# Recognition of a class I methyltransferase by a nanobody

The target was a class I SAM-dependent methyltransferase from Actinomycetes, possibly a single domain of the enzyme.

Target sequence: MLDVGCGTGVPVARSLAATGRRVTGVDISDVQIRRARELVPEAEFIRADATTLAFPPEAFDAVVCLYALIHIPVGEQPALLGRIASWLRPGGWLLVTTGHQAWTGTDEDWLGGGAAMWWSHADAATNRSWLLCAGLEVAHEEFVPEGDSGHVLFWARRPVS

Starting nanobody (VHH, 120 residues): QVQLVESGGGLVQAGGSLRLSCAASGSTISTYILGWYRQAPGKQREVVATSFSTGLTDYADSVKGRFTISRDNDKNTVDLQMNNLKPEDTADYYCRALRILSAEGILDYWGQGTQVTVSS

The predicted pose of the binder on its target:
Amino acid sequence: MLDVGCGTGVPVARSLAATGRRVTGVDISDVQIRRARELVPEAEFIRADATTLAFPPEAFDAVVCLYALIHIPVGEQPALLGRIASWLRPGGWLLVTTGHQAWTGTDEDWLGGGAAMWWSHADAATNRSWLLCAGLEVAHEEFVPEGDSGHVLFWARRPVS
Amino acid sequence: QVQLVESGGGLVQAGGSLRLSCAASGSTISTYILGWYRQAPGKQREVVATSFSTGLTDYADSVKGRFTISRDNDKNTVDLQMNNLKPEDTADYYCRALRILSAEGILDYWGQGTQVTVSS
Repeated sequence: MLDVGCGTGVPVARSLAATGRRVTGVDISDVQIRRARELVPEAEFIRADATTLAFPPEAFDAVVCLYALIHIPVGEQPALLGRIASWLRPGGWLLVTTGHQAWTGTDEDWLGGGAAMWWSHADAATNRSWLLCAGLEVAHEEFVPEGDSGHVLFWARRPVS
Repeated sequence: QVQLVESGGGLVQAGGSLRLSCAASGSTISTYILGWYRQAPGKQREVVATSFSTGLTDYADSVKGRFTISRDNDKNTVDLQMNNLKPEDTADYYCRALRILSAEGILDYWGQGTQVTVSS
């Protein structure tokens, strides 16, 4: 399993590793990766930029991308989704967070990580279209409220050949 | 809090069938990803079958065509029908209910397990 933008590996990478599956976490922050290796020693962690990240085709049965997508320029997001789709085995799945309405801006302390983050995302209909264009089928779409706004979770599956 | 209780395990001869059942209580499971996992002695726990809330299912290659996962949202259950059992299917079998809401919002529940022994 691959966790893109894994932060400290807690709770997501740790919960996934508890299934007995091999988990690889990726984050651009040295501080987060150092913490993740201490907190989740059973998983593998790589410091990398998600926009340049490369894996072999069909290397993973699942990819989780929570909040990492919206921290890269919106113009690069379809290409990242296409790469993620290529990394999934047939029948593999993607869990991804996206925006609900189009927005671009900054947040100085996203997820309590202590780093300033740029936010850039499209609306839900556009993100759904990008998943479909990447060759994934949308198995579930859910709006998760957070105060007066929220985010959209997509569960997408690479079709079984 | 979701509580999961497995049943239906036991001893069976090779080529036989068993049906495992997992009853959930404390909340409805209709929005959860449900799964059956197994752990043989001395081995890592592995996924056997997954049921998505949309009705999509997935199976480990070793059990495709022999095992069927099904959910019943009205009874709040997820079952595993196991046909043509082999000695290598001997393991403890676990039910899981998973809902990932955000990077920090996870609901992840496991049953205590039911043992399946397949004799030759």

The site spanned a sheet surface around target Trp93, His140 and Trp155, a helix running from Pro11 to Thr19, and a loop bearing Leu66 and Tyr67. The binder's CDR2 lay against the sheet, while CDR3 reached all three regions. Both chains are numbered sequentially, without an antibody scheme. All structures and binding outcomes here were computed, and none was measured.

## 1. Leu101→Ile

Leu101→Ile in the binder's CDR3 was predicted to be tolerated, without benefit, and the starting design was kept. Leucine had packed against target Val144 and made a backbone hydrogen bond to His151. Isoleucine kept only the bond, suggesting that this packing was dispensable here.

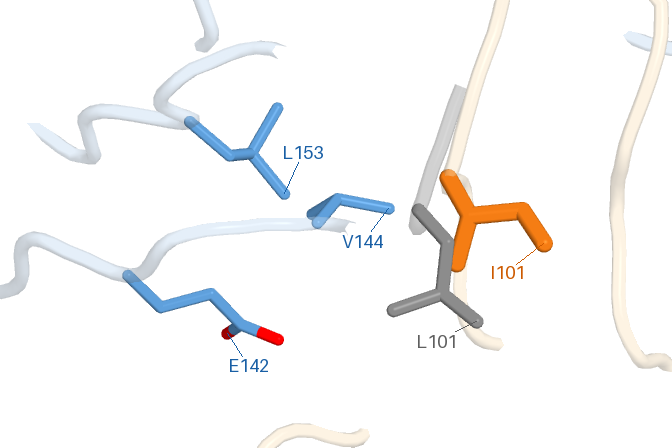
Leu101→Ile near target Glu142, Val144 and Leu153, with the old side chain gray, the new one orange and target residues blue. These views use one predicted model apiece and draw its polar contacts as dashes; the description keeps to bonds found in a majority of the models.

## 2. Ser53→Asn and Ile106→Ser

Ser53→Asn in CDR2 with Ile106→Ser in CDR3 underperformed in silico and was dropped. Ser53 had hydrogen-bonded to target His140, and Ile106 had rested on Pro11. The variant could not be placed reliably, so the loss of nonpolar contact with Pro11 is only a possible cause.

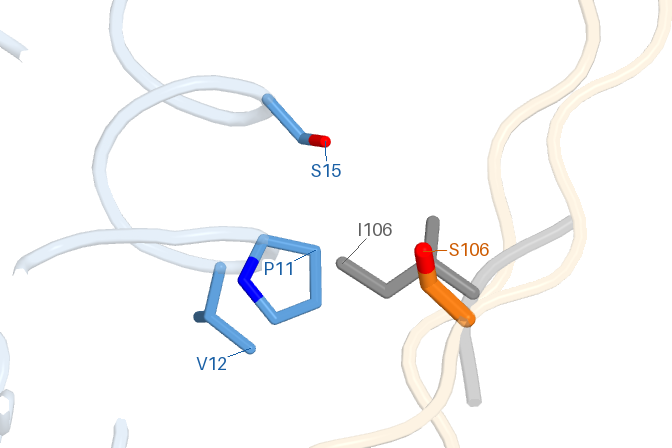
Ile106→Ser beside target Pro11, Val12 and Ser15.

## 3. Ser53→Pro

Ser53→Pro produced a large predicted gain and became the best design so far. Serine's hydrogen bond to target His140 gave way to proline packing against Trp155, and binder Thr54 gained contact with Arg157. Proline's ring suits an aromatic surface and restricts the backbone, and either property may have helped seat CDR2.

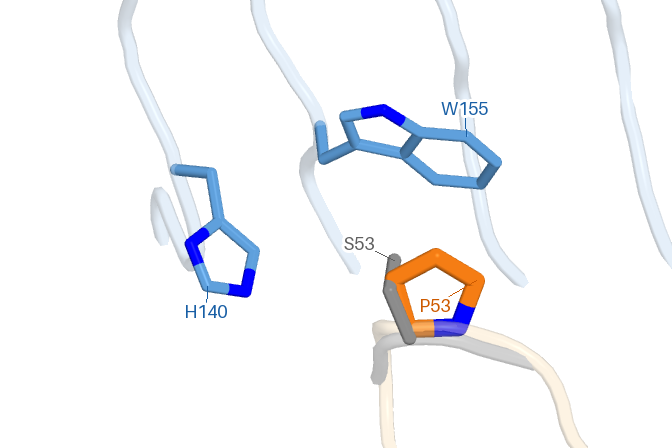
Ser53→Pro near target His140 and Trp155, with the old binder laid onto the new pose.

## 4. Ala103→Ile and Gly105→Lys

With Ala103→Ile and Gly105→Lys in CDR3, the modelled interface improved, and both were carried forward. Position 103 packed against target Tyr67 before and after, while position 105 still only grazed Pro11. Isoleucine may cover the aromatic ring better, but the contacts did not reveal which replacement helped.

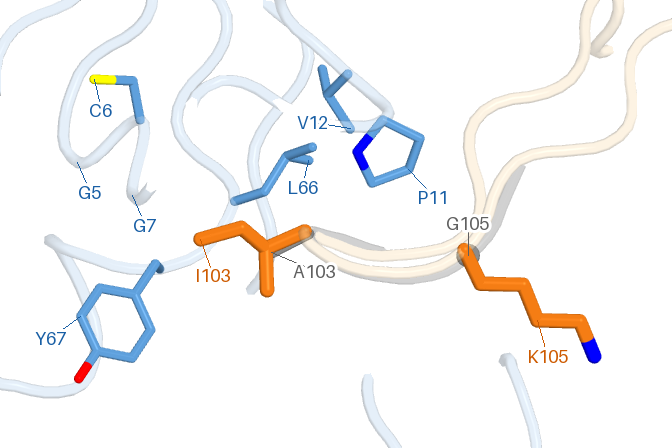
Ala103→Ile and Gly105→Lys near target Pro11, Val12, Leu66 and Tyr67.

## 5. Phe52→Tyr and Asp58→Gly

The CDR2 pair Phe52→Tyr and Asp58→Gly left the prediction about level and was not adopted. Tyrosine kept phenylalanine's contact with target Trp93 and added packing and a hydrogen bond with Arg21. Glycine removed the salt bridge that Asp58 by then made with the same arginine, so the effects may have cancelled.

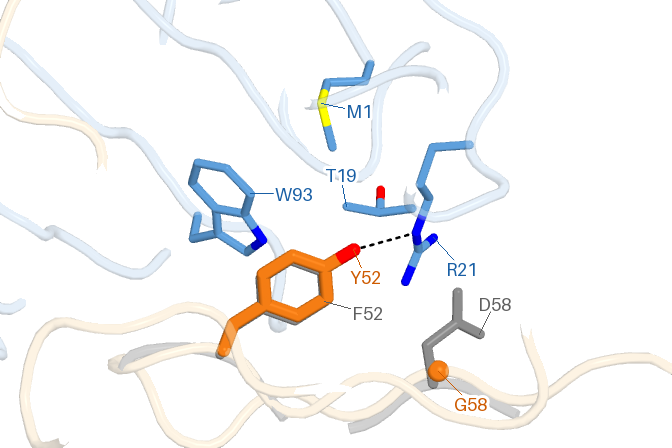
Phe52→Tyr and Asp58→Gly near target Thr19, Arg21 and Trp93.

## 6. Leu101→Ile and Glu104→Asp

Combining Leu101→Ile with Glu104→Asp in CDR3 gave a predicted loss, and neither was kept. Ile101 touched target Val144 but lacked the backbone bond to His151, while position 104 stayed at the fringe of Pro11. Binder Pro53 lost a backbone bond it had acquired to His140, Thr54 left Trp155, and Ile100 left Leu66. Since Ile101 alone had been tolerated earlier, the aspartate or the changed background may have been responsible.

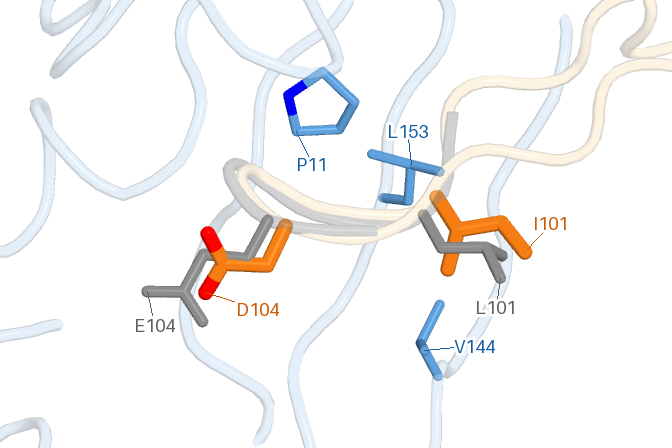
Leu101→Ile and Glu104→Asp with target Pro11, Val144 and Leu153.

## 7. Ile33→Tyr and Ile106→Tyr

Ile33→Tyr in CDR1 with Ile106→Tyr in CDR3 was predicted to be severely damaging and was discarded. The isoleucines had lain against target Trp155 and Pro11, respectively. No dependable binding geometry emerged for the variant; one or both tyrosines may have been too bulky.

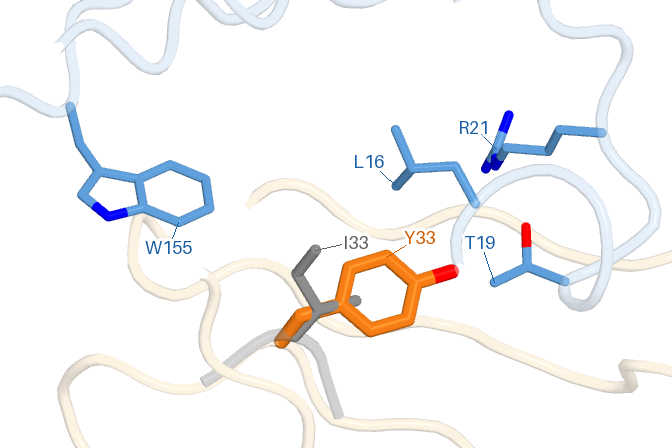
Ile33→Tyr among target Leu16, Thr19, Arg21 and Trp155.

## 8. Thr54→Val

Thr54→Val in CDR2 was neutral in silico, so threonine stayed. Valine preserved packing against target Trp93 and Arg157 and the backbone bond to Arg157, but gave up Ala139 and Trp155. The bond from binder Pro53 to His140 also disappeared. A small branched shape apparently mattered more than the hydroxyl.

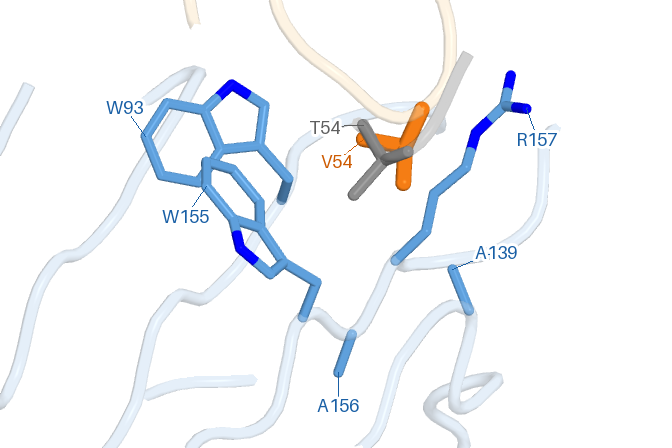
Thr54→Val near target Trp93, Ala139, Trp155 and Arg157.

## 9. Thr31→Ser and Leu98→Phe

Thr31→Ser in CDR1 and Leu98→Phe in CDR3 were predicted to be tolerated together but were not retained. Position 31 exchanged packing against target His140 for hydrogen bonds to His140 and Glu142. Phe98 extended leucine's contact with Ser15 to Leu16 and Thr19, while binder Pro53 lost its His140 bond. The added contacts brought no net predicted benefit.

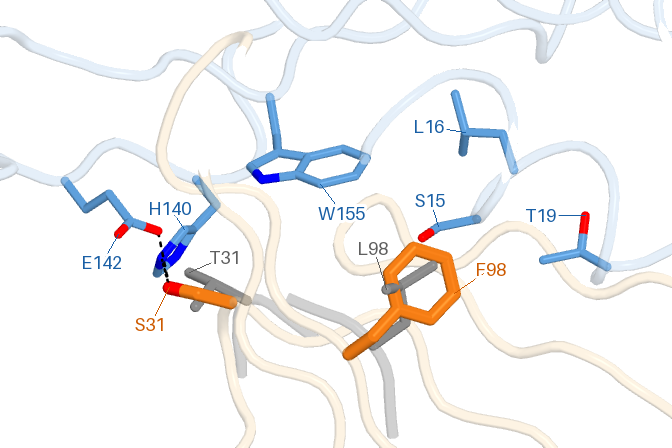
Thr31→Ser and Leu98→Phe with target Ser15, Leu16, Thr19, His140 and Glu142.

## 10. Arg96→Met and Leu98→Tyr

After Arg96→Met and Leu98→Tyr in CDR3, the modelled interface deteriorated sharply, and both were rejected. Arg96 had skimmed target Ser15, Ala18 and Thr19, whereas methionine found no lasting partner. Tyr98 still met Ser15, but binder Ile100 lost contact with Leu16. These modest changes did not explain so large a decline.

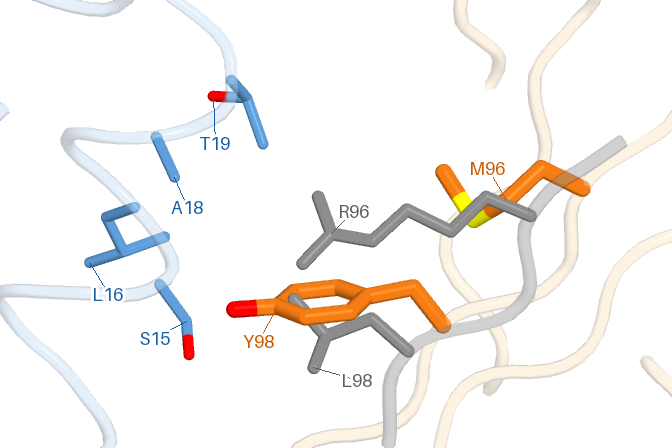
Arg96→Met and Leu98→Tyr beside target Ser15, Leu16, Ala18 and Thr19.

## 11. Thr54→Gln and Glu104→Trp

A variant carrying Thr54→Gln and Glu104→Trp underperformed the best design so far in silico and was set aside. Trp104 reached target Tyr67, but Gln54 lost Trp93, Trp155 and the backbone bond to Arg157. Binder Ile33, Pro53 and Ile100 also lost contacts. The longer glutamine may have fitted the sheet poorly, although its effect was not isolated.

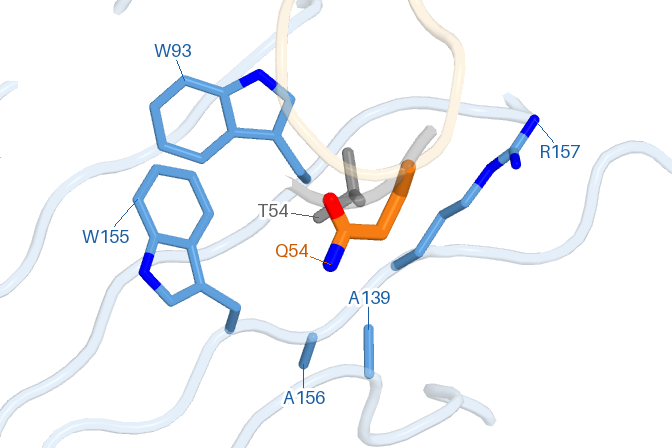
Thr54→Gln near target Trp93, Ala139, Trp155 and Arg157.

## 12. Ser102→Trp

Ser102→Trp in CDR3 was predicted to be damaging, and serine remained. It had only brushed target Val12, Leu66 and His151, whereas tryptophan packed against Glu146 and His151. A bulky ring may have displaced water from these polar residues without adequate compensation.

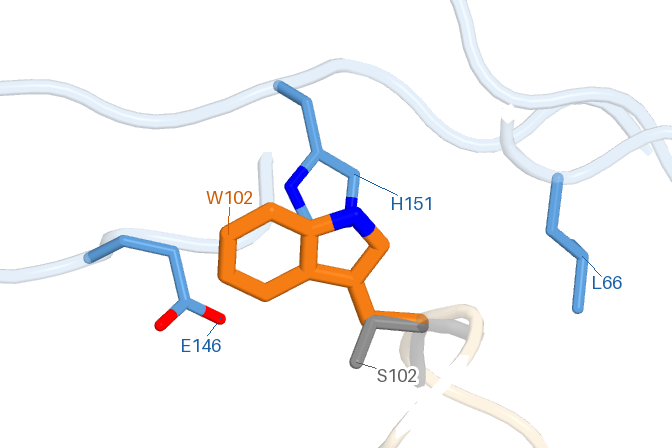
Ser102→Trp with target Leu66, Glu146 and His151.

## 13. Thr54→Asp and Ile103→Ala

Thr54→Asp with the reversion Ile103→Ala brought a predicted loss and was not taken forward. Of threonine's target partners, aspartate kept only Ala139, forming no salt bridge with Arg157. Ala103 still touched Tyr67. Binder Tyr37 gained contact with Thr19 and Ser102 with Tyr67, while Pro53 lost its His140 bond. A charge beside the target's tryptophans, reduced bulk at 103, or both could account for the result.

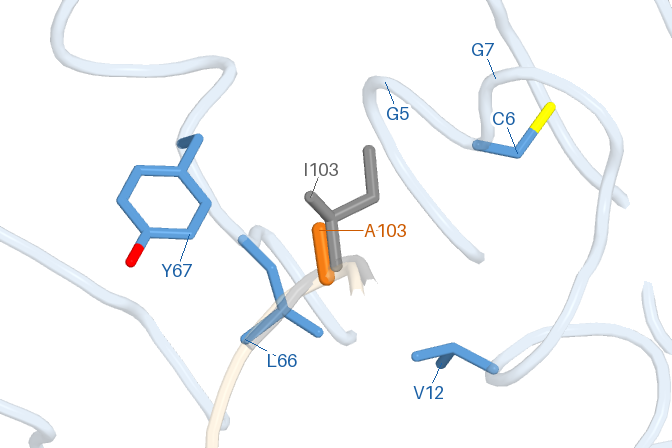
Ile103→Ala near target Val12, Leu66 and Tyr67.

## 14. Arg96→Ile

Arg96→Ile alone underperformed in silico, so arginine was kept. Like methionine, isoleucine made no persistent contact with the target, and the bond from binder Pro53 to His140 was lost. Although arginine touched the helix only lightly, its length or charge may have supported the conformation of CDR3.

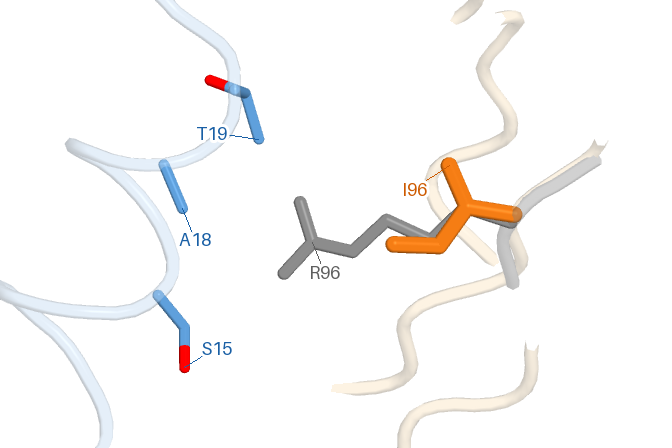
Arg96→Ile beside target Ser15, Ala18 and Thr19.

## 15. Asp58→Glu

Asp58→Glu in CDR2 made little predicted difference, and aspartate stayed. Glutamate maintained the salt bridge to target Arg21, but no longer packed against it and approached the like-charged Asp61. The extra reach seemed to offer nothing.

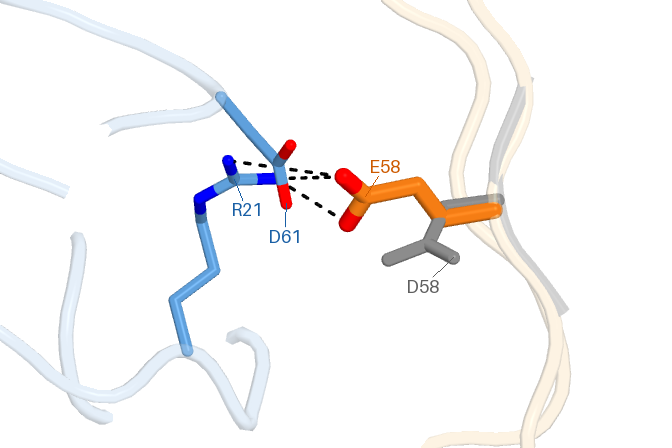
Asp58→Glu with target Arg21 and Asp61.

## 16. Leu56→Glu and Glu104→Ser

Leu56→Glu in CDR2 with Glu104→Ser in CDR3 was predicted to be advantageous, and both were adopted. Leucine had scarcely reached target Gly91 and Trp93, whereas glutamate packed against Trp93 and formed a salt bridge with Arg21. Position 104 remained peripheral, and binder Thr54 lost its backbone bond to Arg157. The new ion pair is a plausible explanation, but the two replacements were not tested separately.

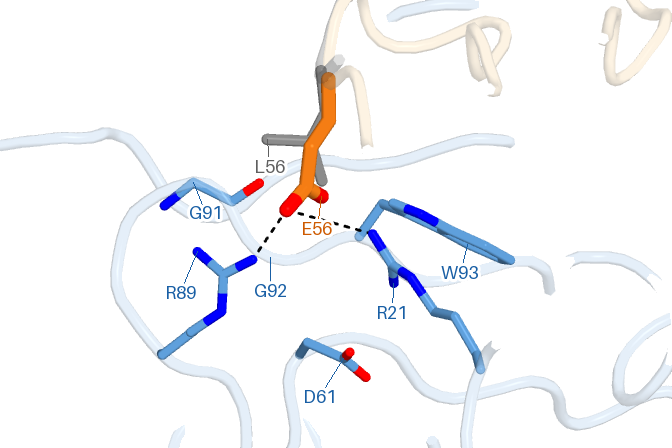
Leu56→Glu near target Arg21, Asp61, Gly91 and Trp93.

## The resulting design

The best design overall was variant 16, which carried Ser53→Pro, Leu56→Glu, Ala103→Ile, Glu104→Ser and Gly105→Lys. It far outperformed the starting nanobody in silico, and its interface was modelled with confidence.

Final sequence: QVQLVESGGGLVQAGGSLRLSCAASGSTISTYILGWYRQAPGKQREVVATSFPTGETDYADSVKGRFTISRDNDKNTVDLQMNNLKPEDTADYYCRALRILSISKILDYWGQGTQVTVSS

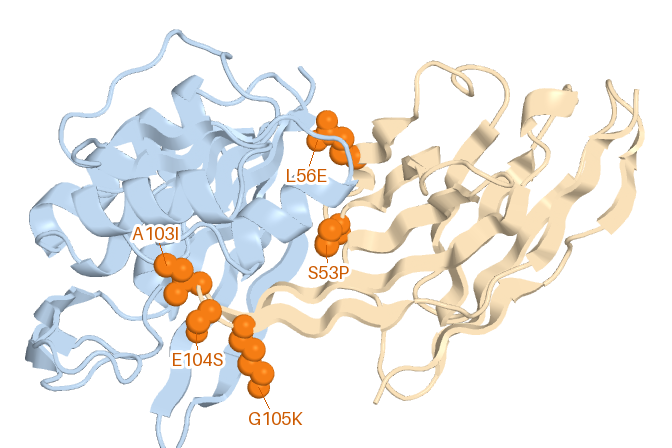
The final complex, with the target pale blue, the binder pale orange and side chains differing from the start as orange spheres.

## What the predictions favor

On the sheet, the predictions favor close packing over target Trp93 and Trp155 by binder Ile33, Phe52, Pro53 and a small branched residue at 54. Proline at 53 was the only replacement to give a predicted gain on its own. Around this patch, the preferred design paired acidic residues at 56 and 58 with target Arg21, and binder Arg99 with Glu142.

In CDR3, it placed aliphatic side chains on nonpolar target surfaces: Ile100 among Val12, Leu16, Leu66 and Leu95, Leu101 on Val144, Ile103 on Tyr67, and Ile106 on Pro11.

The predictions disfavor a hydrophobic replacement for binder Arg96 and tryptophan at 102. Evidence from paired replacements also cautions against glutamine or aspartate at 54, tyrosine at 33 or 98, serine or tyrosine at 106, and aspartate or tryptophan at 104. Additional contacts alone were an unreliable guide to predicted binding.